Interviewer: A leucine in a target loop stands out at this site, since all three CDRs of the starting nanobody meet it. The target is a DUF1842 domain-containing protein from Hymenobacter.

Its sequence is: MSTSHNVAVHVTGENLLPKLGANLQIYATQRRDGVVTSTLIAQKNYTGSIDTTYTLGTLAGMNALHTDAVSVRTLFLGCGAGGYIPPADSKLTASIIVDGKTTMSVTLDQSQKGTYVTNDLFLTGSILQELHKL

The starting nanobody is: QVQLVESGGGLVQAGDSLRLSCAASGRTSSLAVMGWFRQAPGKERERVASILLVNGYTDYADSVKGRFTISRDNAKRTLYLQMNTLKPEDTAVYYCAARSFGVRLYWGQGTQVTVSS

Modelled complex:
Amino acid sequence: MSTSHNVAVHVTGENLLPKLGANLQIYATQRRDGVVTSTLIAQKNYTGSIDTTYTLGTLAGMNALHTDAVSVRTLFLGCGAGGYIPPADSKLTASIIVDGKTTMSVTLDQSQKGTYVTNDLFLTGSILQELHKL
Amino acid sequence: QVQLVESGGGLVQAGDSLRLSCAASGRTSSLAVMGWFRQAPGKERERVASILLVNGYTDYADSVKGRFTISRDNAKRTLYLQMNTLKPEDTAVYYCAARSFGVRLYWGQGTQVTVSS
């Protein structure tokens, strides 16, 4: 069983209007003997159409006490706070790719429109892959 | 931690202009969106204007479009609301708000704007 993995994040976007405020954050974390450290390794803003990949390199996972993890948050910053709803053709998709295979994926789009209530939360989606769980 | 302090409210006549300021302090680099909200007596708090800090995009409630302008001065960490052609229905407590990337929401204490006819 491999304890070493190549990790990337693949991001696609369609019709990302400026008012959506499309944003992506990639965090890498390490757990060692119960101690967790987390680093924001990328934060990106998008407009228009995008198709890009962020190569994160080799990460490790042995067990629950000694594992790396990657998490990705996707955000439409303009869709909270009294709630602009995305157009039907606007999407932002982020996928975690481990050893060339997609393991986790999230898409932000209009299908979340019932969550745009005025309680001031962004439209967000997140995924996390702990490498020992592979 | 972010603190927001509004100023610039007062009593004015219909047709007058007024500029509100919101001084932000603390960990302001974590902020993603700022805006102005207002609440009139007996009504729900409503968004007046917002600005996305990542790209500068501004948005306005229909009732204030063309009359109000939101802006900010990054060097001074100050958010502004320029309110022109004020009407009695603009009477409310105005609140500065900021939302972090971590979804935390911060509010100021509010400043009263009263527009007499």
């Amino acid at each position: 069983m491999s304890t070493s993995h190549n990790v990337a994040v693949h991001v696609t976007g369609e019709n990302l209007l400026p008012k959506l405020g499309a944003n992506l954050q990639i965090y890498a974390t390490q757990r060692r003997d119960g101690v967790v450290t987390s680093t924001l390794i990328a934060q990106k803003n998008y407009t228009g159409s995008i198709d890009t990949t962020y190569t994160l390199g080799t990460l490790a996972g042995m067990n629950a006490l000694h594992t790396d993890a990657v998490s990705v948050r996707t955000l439409f910053l303009g869709c909270g706070a009294g709630g602009y709803i995305p157009p039907a053709d606007s999407k932002l998709t982020a996928s975690i790719i481990v050893d060339g295979k997609t393991t986790m994926s999230v898409t932000l789009d209009q299908s979340q429109k019932g969550t745009y209530v005025t309680n001031d939360l962004f439209l967000t989606g997140s995924i996390l892959q702990e490498l020992h769980k592979l | 931690q972010v603190q927001l302090v509004e100023s610039g409210g007062g009593l004015v006549q219909a047709g007058d202009s007024l500029r509100l300021s919101c001084a932000a302090s603390g960990r302001t680099s974590s902020l993603a969106v700022m805006g102005w909200f207002r609440q009139a007596p007996g009504k729900e708090r409503e968004r007046v204007a917002s600005i996305l800090l990542v790209n500068g995009y501004t948005d306005y409630a229909d009732s204030v479009k063309g009359r109000f302008t939101i802006s900010r001065d990054n060097a001074k960490r100050t958010l502004y609301l320029q309110m022109n052609t004020l009407k009695p229905e603009d009477t409310a407590v105005y609140y500065c708000a900021a939302r972090s990337f971590g979804v935390r929401l911060y509010w100021g204490q509010g400043t009263q704007v009263t527009v007499s006819s």

How do they fit together?

Designer: Every structure and change in binding here comes from computation, with nothing measured. Numbering runs sequentially along each chain, without an antibody scheme. That leucine is target L77, contacted by binder A32, L52, V54 and F101. Binder N55 and Y57 meet target P18, while binder V33 and R99 lie against target F122.

Interviewer: Does V54L, in CDR2, favour or disfavour complex formation?

Designer: Formation is predicted to be disfavoured relative to the template, meaning the best design so far. Valine rests against target N45 and L77, whereas leucine only grazes them and N23. Binder F37 gains target L121, but binder L52 loses K19. The longer side chain may fit less snugly, and V54 stays.

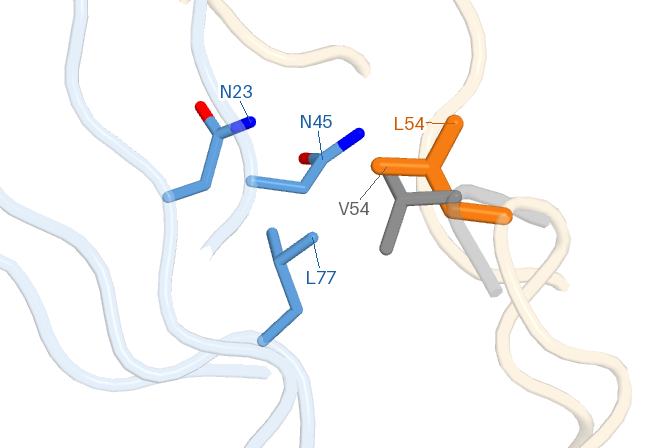
V54L is shown with the old side chain in gray, the new one in orange, and target N23, N45 and L77 in blue. These views use one predicted model apiece and draw its polar contacts as dashes; a bond that most other predictions lack is treated as absent in the text.

Interviewer: Does binding go down with V103A, in CDR3?

Designer: No, predicted binding goes up instead. Valine brushes target L121, and alanine brushes both L121 and F122. Such faint contacts explain little, though a smaller side chain may settle more easily there. This variant becomes the template.

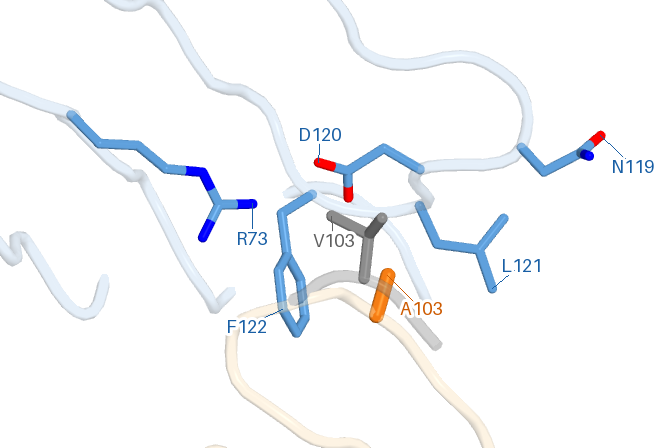
V103A is shown with target R73, N119, D120, L121 and F122.

Interviewer: Is G102Q, next door, a favourable edit?

Designer: Yes, it is predicted to be favourable, and it carries forward. Glycine and glutamine both make only glancing contact with target R73, so the contacts leave the gain unexplained.

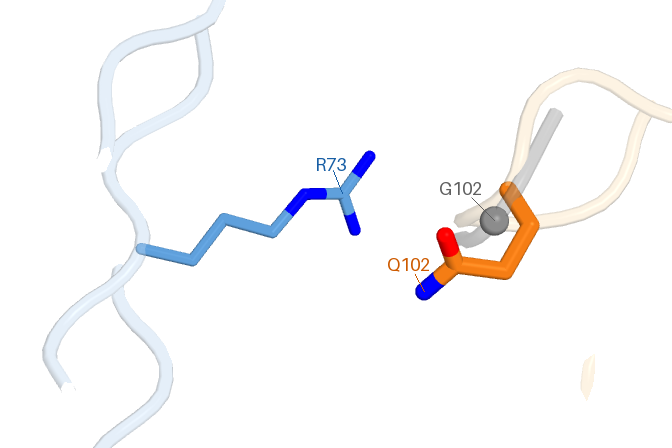
G102Q is shown beside target R73.

Interviewer: What does V33Y/Y57F do to affinity?

Designer: Predicted affinity falls sharply. In CDR1, V33 leans on target F122, but tyrosine finds no stable partner. In CDR2, phenylalanine keeps the contacts of Y57 with target P18 and K19. The binder shifts, its A32 leaves F122, and its R99 loses a salt bridge to target D120. This variant alone cannot divide the blame, and neither edit is kept.

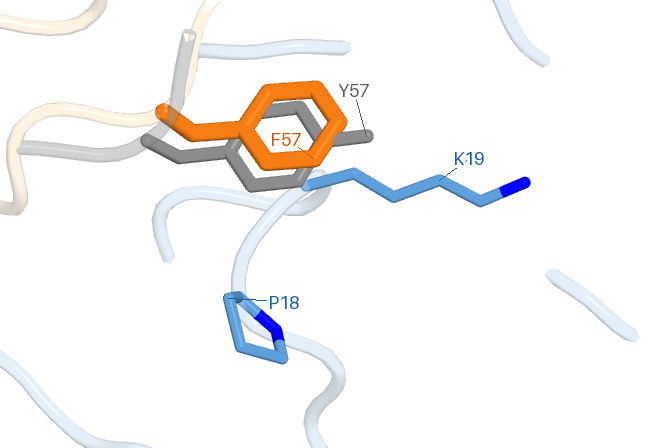
Y57F is shown with target P18 and K19.

Interviewer: Is V33Y alone likely to make the binder stickier?

Designer: No, it is expected to be less sticky, so V33 stays. The contact with target F122 again disappears, perhaps because the ring cannot fit where valine does. The drop is smaller than for the pair, suggesting that Y57F adds a cost in that combination.

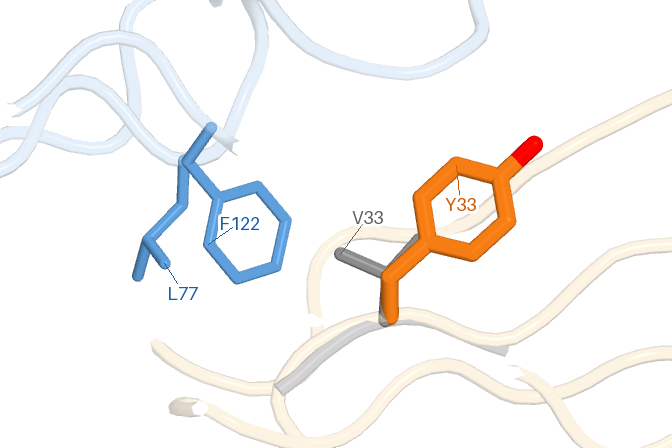
V33Y is shown with target L77 and F122.

Interviewer: Is complex formation favoured by A32Y, also in CDR1?

Designer: It is strongly disfavoured in the prediction. Tyrosine contacts target L77 and F122 just as alanine does, and the binder's V54 backbone gains a hydrogen bond to target N45. However, binder V33 loses F122, and binder R99 loses both its hydrogen bond and its salt bridge to target D120. The added bulk probably displaces these nearby residues. Alanine remains.

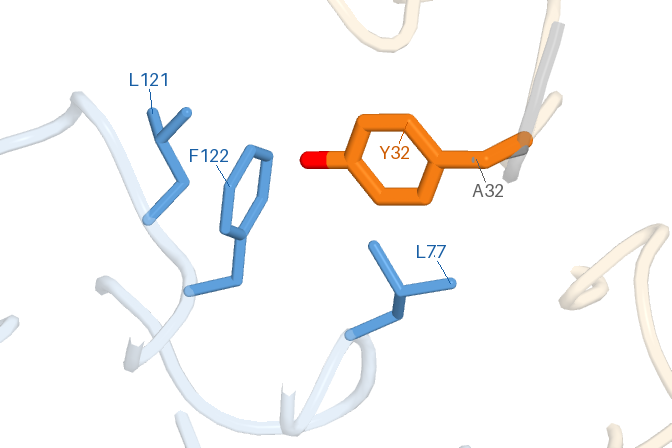
A32Y is shown with target L77, L121 and F122.

Interviewer: Does binding drop after N55T, in CDR2?

Designer: Yes, computed binding drops a long way. Asparagine hydrogen-bonds to the backbone of target P18, while threonine holds no lasting contact. Target L77 gains binder V33 and L52 but loses V54. Threonine is polar too, but it is shorter and may not reach that backbone. The template keeps N55.

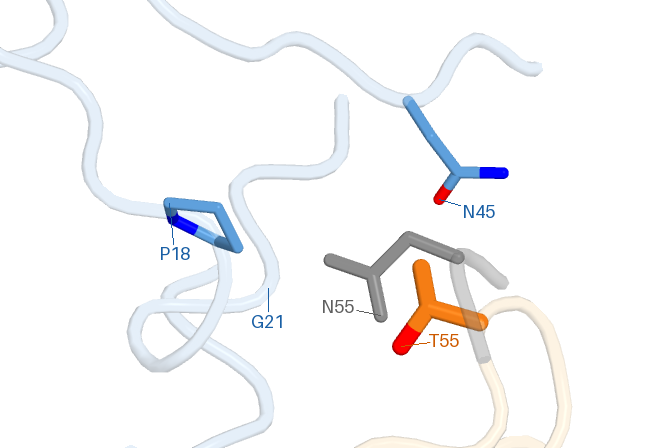
N55T is shown with target P18, G21 and N45.

Interviewer: Would you call A103W favourable for binding?

Designer: No, it is predicted to be highly unfavourable. In the current template, alanine sits against target F122. Tryptophan spreads across R73, L121, F122 and T124, yet touching more does not help. With alanine also ahead of valine, I infer that this position suits a small side chain, and A103 stays.

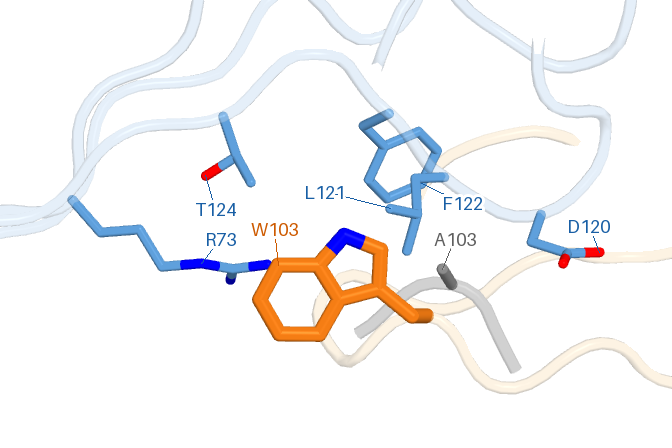
A103W is shown with target R73, D120, L121, F122 and T124.

Interviewer: How does Y57N affect affinity?

Designer: Modelled affinity decreases greatly. Tyrosine covers target P18 and K19, but asparagine retains only K19, and binder A32 loses target F122. A new salt bridge from binder D59 to K19 does not compensate, nor do contacts from binder V33 and L52 to target L77. An aromatic face probably suits the proline ring and lysine's hydrocarbon stem better than a small amide does. The edit is dropped.

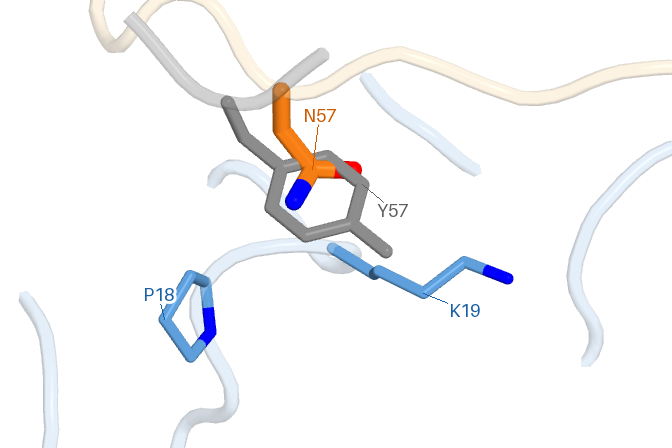
Y57N is shown with target P18 and K19.

Interviewer: Should N55V give a stickier binder?

Designer: No, it is expected to be far less sticky and is set aside. The variant has no reliable pose, so I cannot describe its contacts. Valine's side chain cannot make asparagine's hydrogen bond to the target P18 backbone, and losing that bond would fit the threonine result as well.

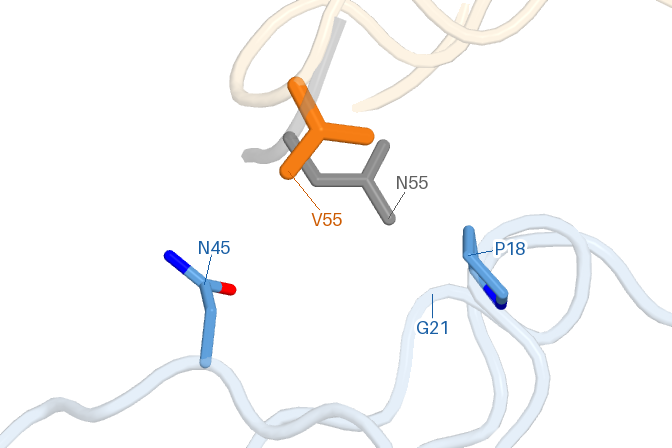
N55V is shown with target P18, G21 and N45.

Interviewer: Does L52N, in CDR2, favour or disfavour the complex?

Designer: It is predicted to disfavour it heavily. The template's leucine lies against target K19 and G78, whereas with asparagine the binder's placement is uncertain. A polar amide may be a poor substitute for that close nonpolar fit, so leucine stays.

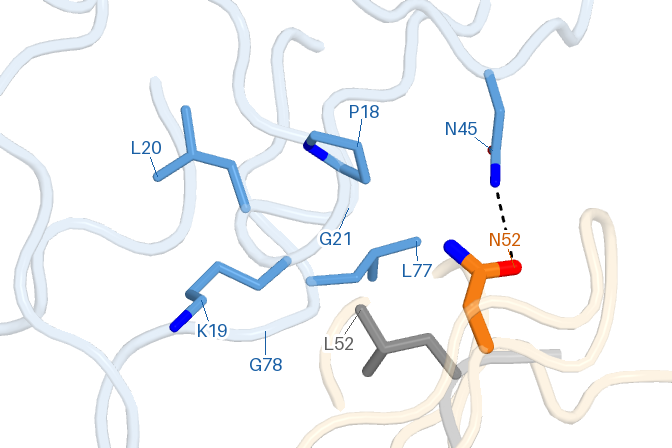
L52N is shown with target P18, K19, L20, G21, N45, L77 and G78.

Interviewer: Does binding go down with R99Y, in CDR3?

Designer: Yes, predicted binding goes down. Arginine forms a salt bridge with target D120, hydrogen-bonds to its backbone and contacts F122. Tyrosine keeps F122 and adds L121, while binder L52 gains target L77, but both polar links vanish. The ring apparently does not repay their loss in this pose. The template is unchanged.

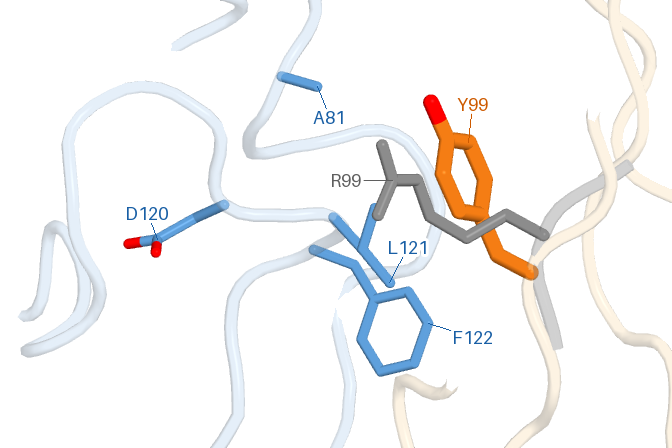
R99Y is shown with target A81, D120, L121 and F122.

Interviewer: Could you say whether Y57R is favourable?

Designer: It is very unfavourable in the prediction and is not kept. Tyrosine's seat on target P18 and K19 gives way to a complex with no dependable pose. Putting a positive charge near that lysine while removing the ring could be responsible.

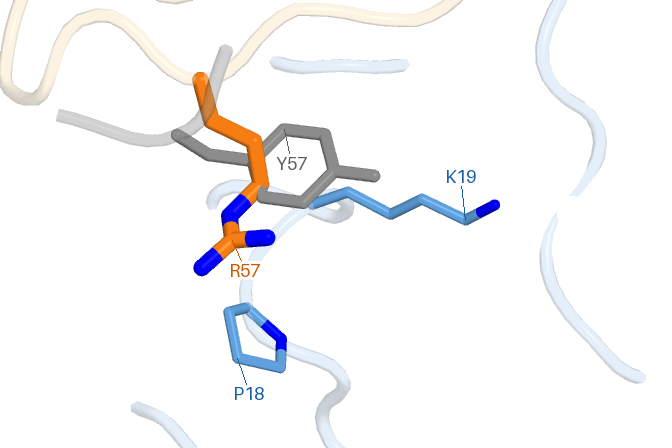
Y57R is shown with target P18 and K19.

Interviewer: What is the effect of L52Y on affinity?

Designer: Computed affinity decreases steeply. Leucine contacts target K19 and G78; tyrosine contacts K19, G21 and L77 and hydrogen-bonds to the K19 backbone. The binder's V54 backbone also gains a bond to target N45, but binder F101 loses L77. These contacts do not readily explain so large a drop, though the ring may be too bulky. L52 remains.

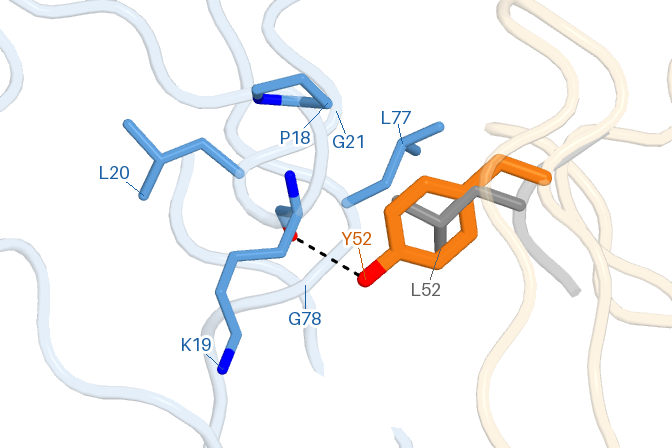
L52Y is shown with target P18, K19, L20, G21, L77 and G78.

Interviewer: Is Y57F/R99G likely to make the binder stickier?

Designer: Yes, it is predicted to be stickier, and both edits enter the template. Phenylalanine keeps target P18 and K19. Glycine gives up arginine's bonds to target D120 and only skims L121 and F122. The binder repositions, bringing its V33 onto L121 and its framework F37 onto D120 and L121. Binder A32 and V33 leave F122, and the F101 backbone loses its hydrogen bond to target R73. Removing the long arginine may permit a fit that tyrosine there does not, but neither edit appears alone, so neither can take the credit.

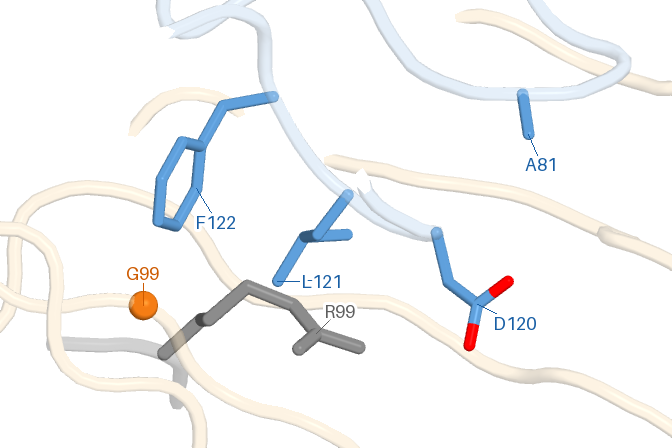
R99G is shown with target A81, D120, L121 and F122.

Interviewer: Is complex formation favoured or disfavoured by F101G, in CDR3?

Designer: It is predicted to be strongly disfavoured. In the new template, the ring rests on target N23 and Q43, and its backbone hydrogen-bonds to Q25. With glycine, no trustworthy pose emerges. Losing the ring and loosening the loop probably remove an anchor on the target's strands. F101 stays.

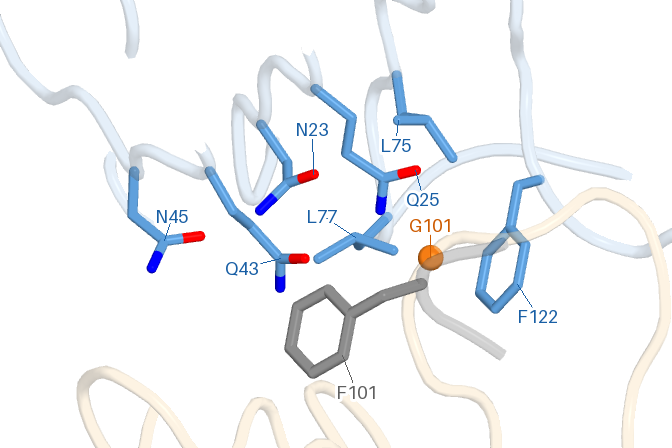
F101G is shown with target N23, Q25, Q43, N45, L75, L77 and F122.

Interviewer: Does binding fall after D59P/Q102R?

Designer: Yes, modelled binding falls greatly. In CDR2, D59 just grazes target Y84, while proline rests on L77. In CDR3, Q102 lightly meets target Q25, Y27 and R73, while arginine brings a positive charge close to R73. Binder V33 regains target F122, and binder R47 loses G83. Charge repulsion is plausible, but so is backbone strain from proline, and this variant cannot separate them. Neither edit is kept.

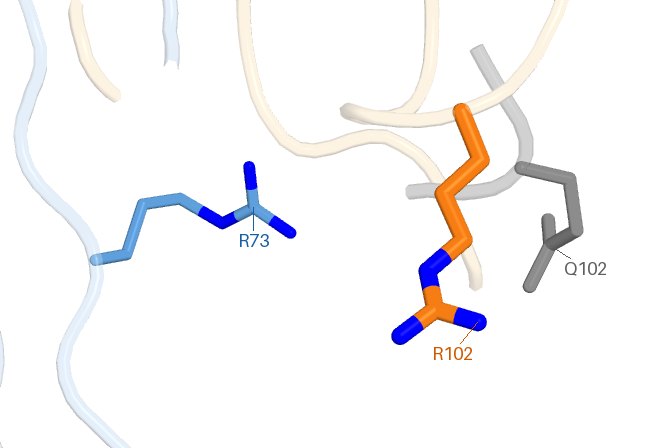
Q102R is shown near target R73, with the old binder laid onto the new pose.

Interviewer: Which design comes out best overall?

Designer: The one carrying Y57F/R99G/G102Q/V103A. It is predicted to bind far better than the start, and its interface is modelled with confidence.

Its sequence is: QVQLVESGGGLVQAGDSLRLSCAASGRTSSLAVMGWFRQAPGKERERVASILLVNGFTDYADSVKGRFTISRDNAKRTLYLQMNTLKPEDTAVYYCAAGSFQARLYWGQGTQVTVSS

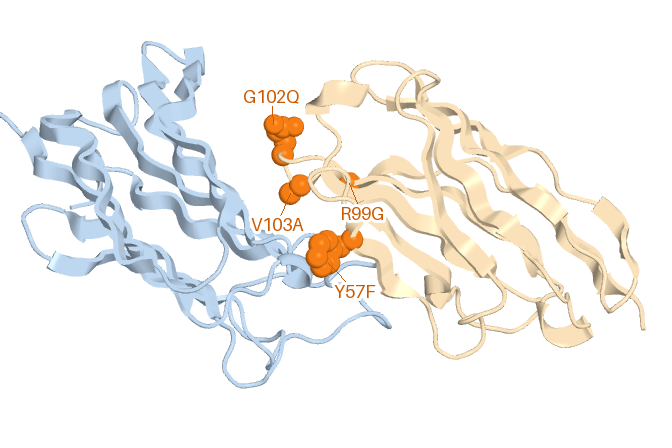
The whole final complex is shown with the target in pale blue, the binder in pale orange, and side chains that differ from the start as orange spheres.

Interviewer: What does this target want from a binder?

Designer: In CDR2, the predictions favour asparagine at 55 to bond with the target P18 backbone, an aromatic ring at 57 over P18 and K19, and leucine at 52 against K19 and L77. In CDR3, they favour phenylalanine at 101 on target N23 and Q43, alanine at 103 against F122 and T124, and glutamine over glycine at 102. Glycine at 99 is supported only together with F57.

In CDR1, compact A32 and V33 suit the surface around target L77. The final interface also uses binder F37, L105 and W107 along target N119 to L121, and binder R47 at target G78 and G83, though no variant probes those positions.

The predictions argue against extra bulk at binder positions 32, 33, 52, 54 and 103, a polar amide at 52, and losing the amide at 55 or the rings at 57 and 101. More tentatively, they favour keeping positive charge away from target K19 and R73.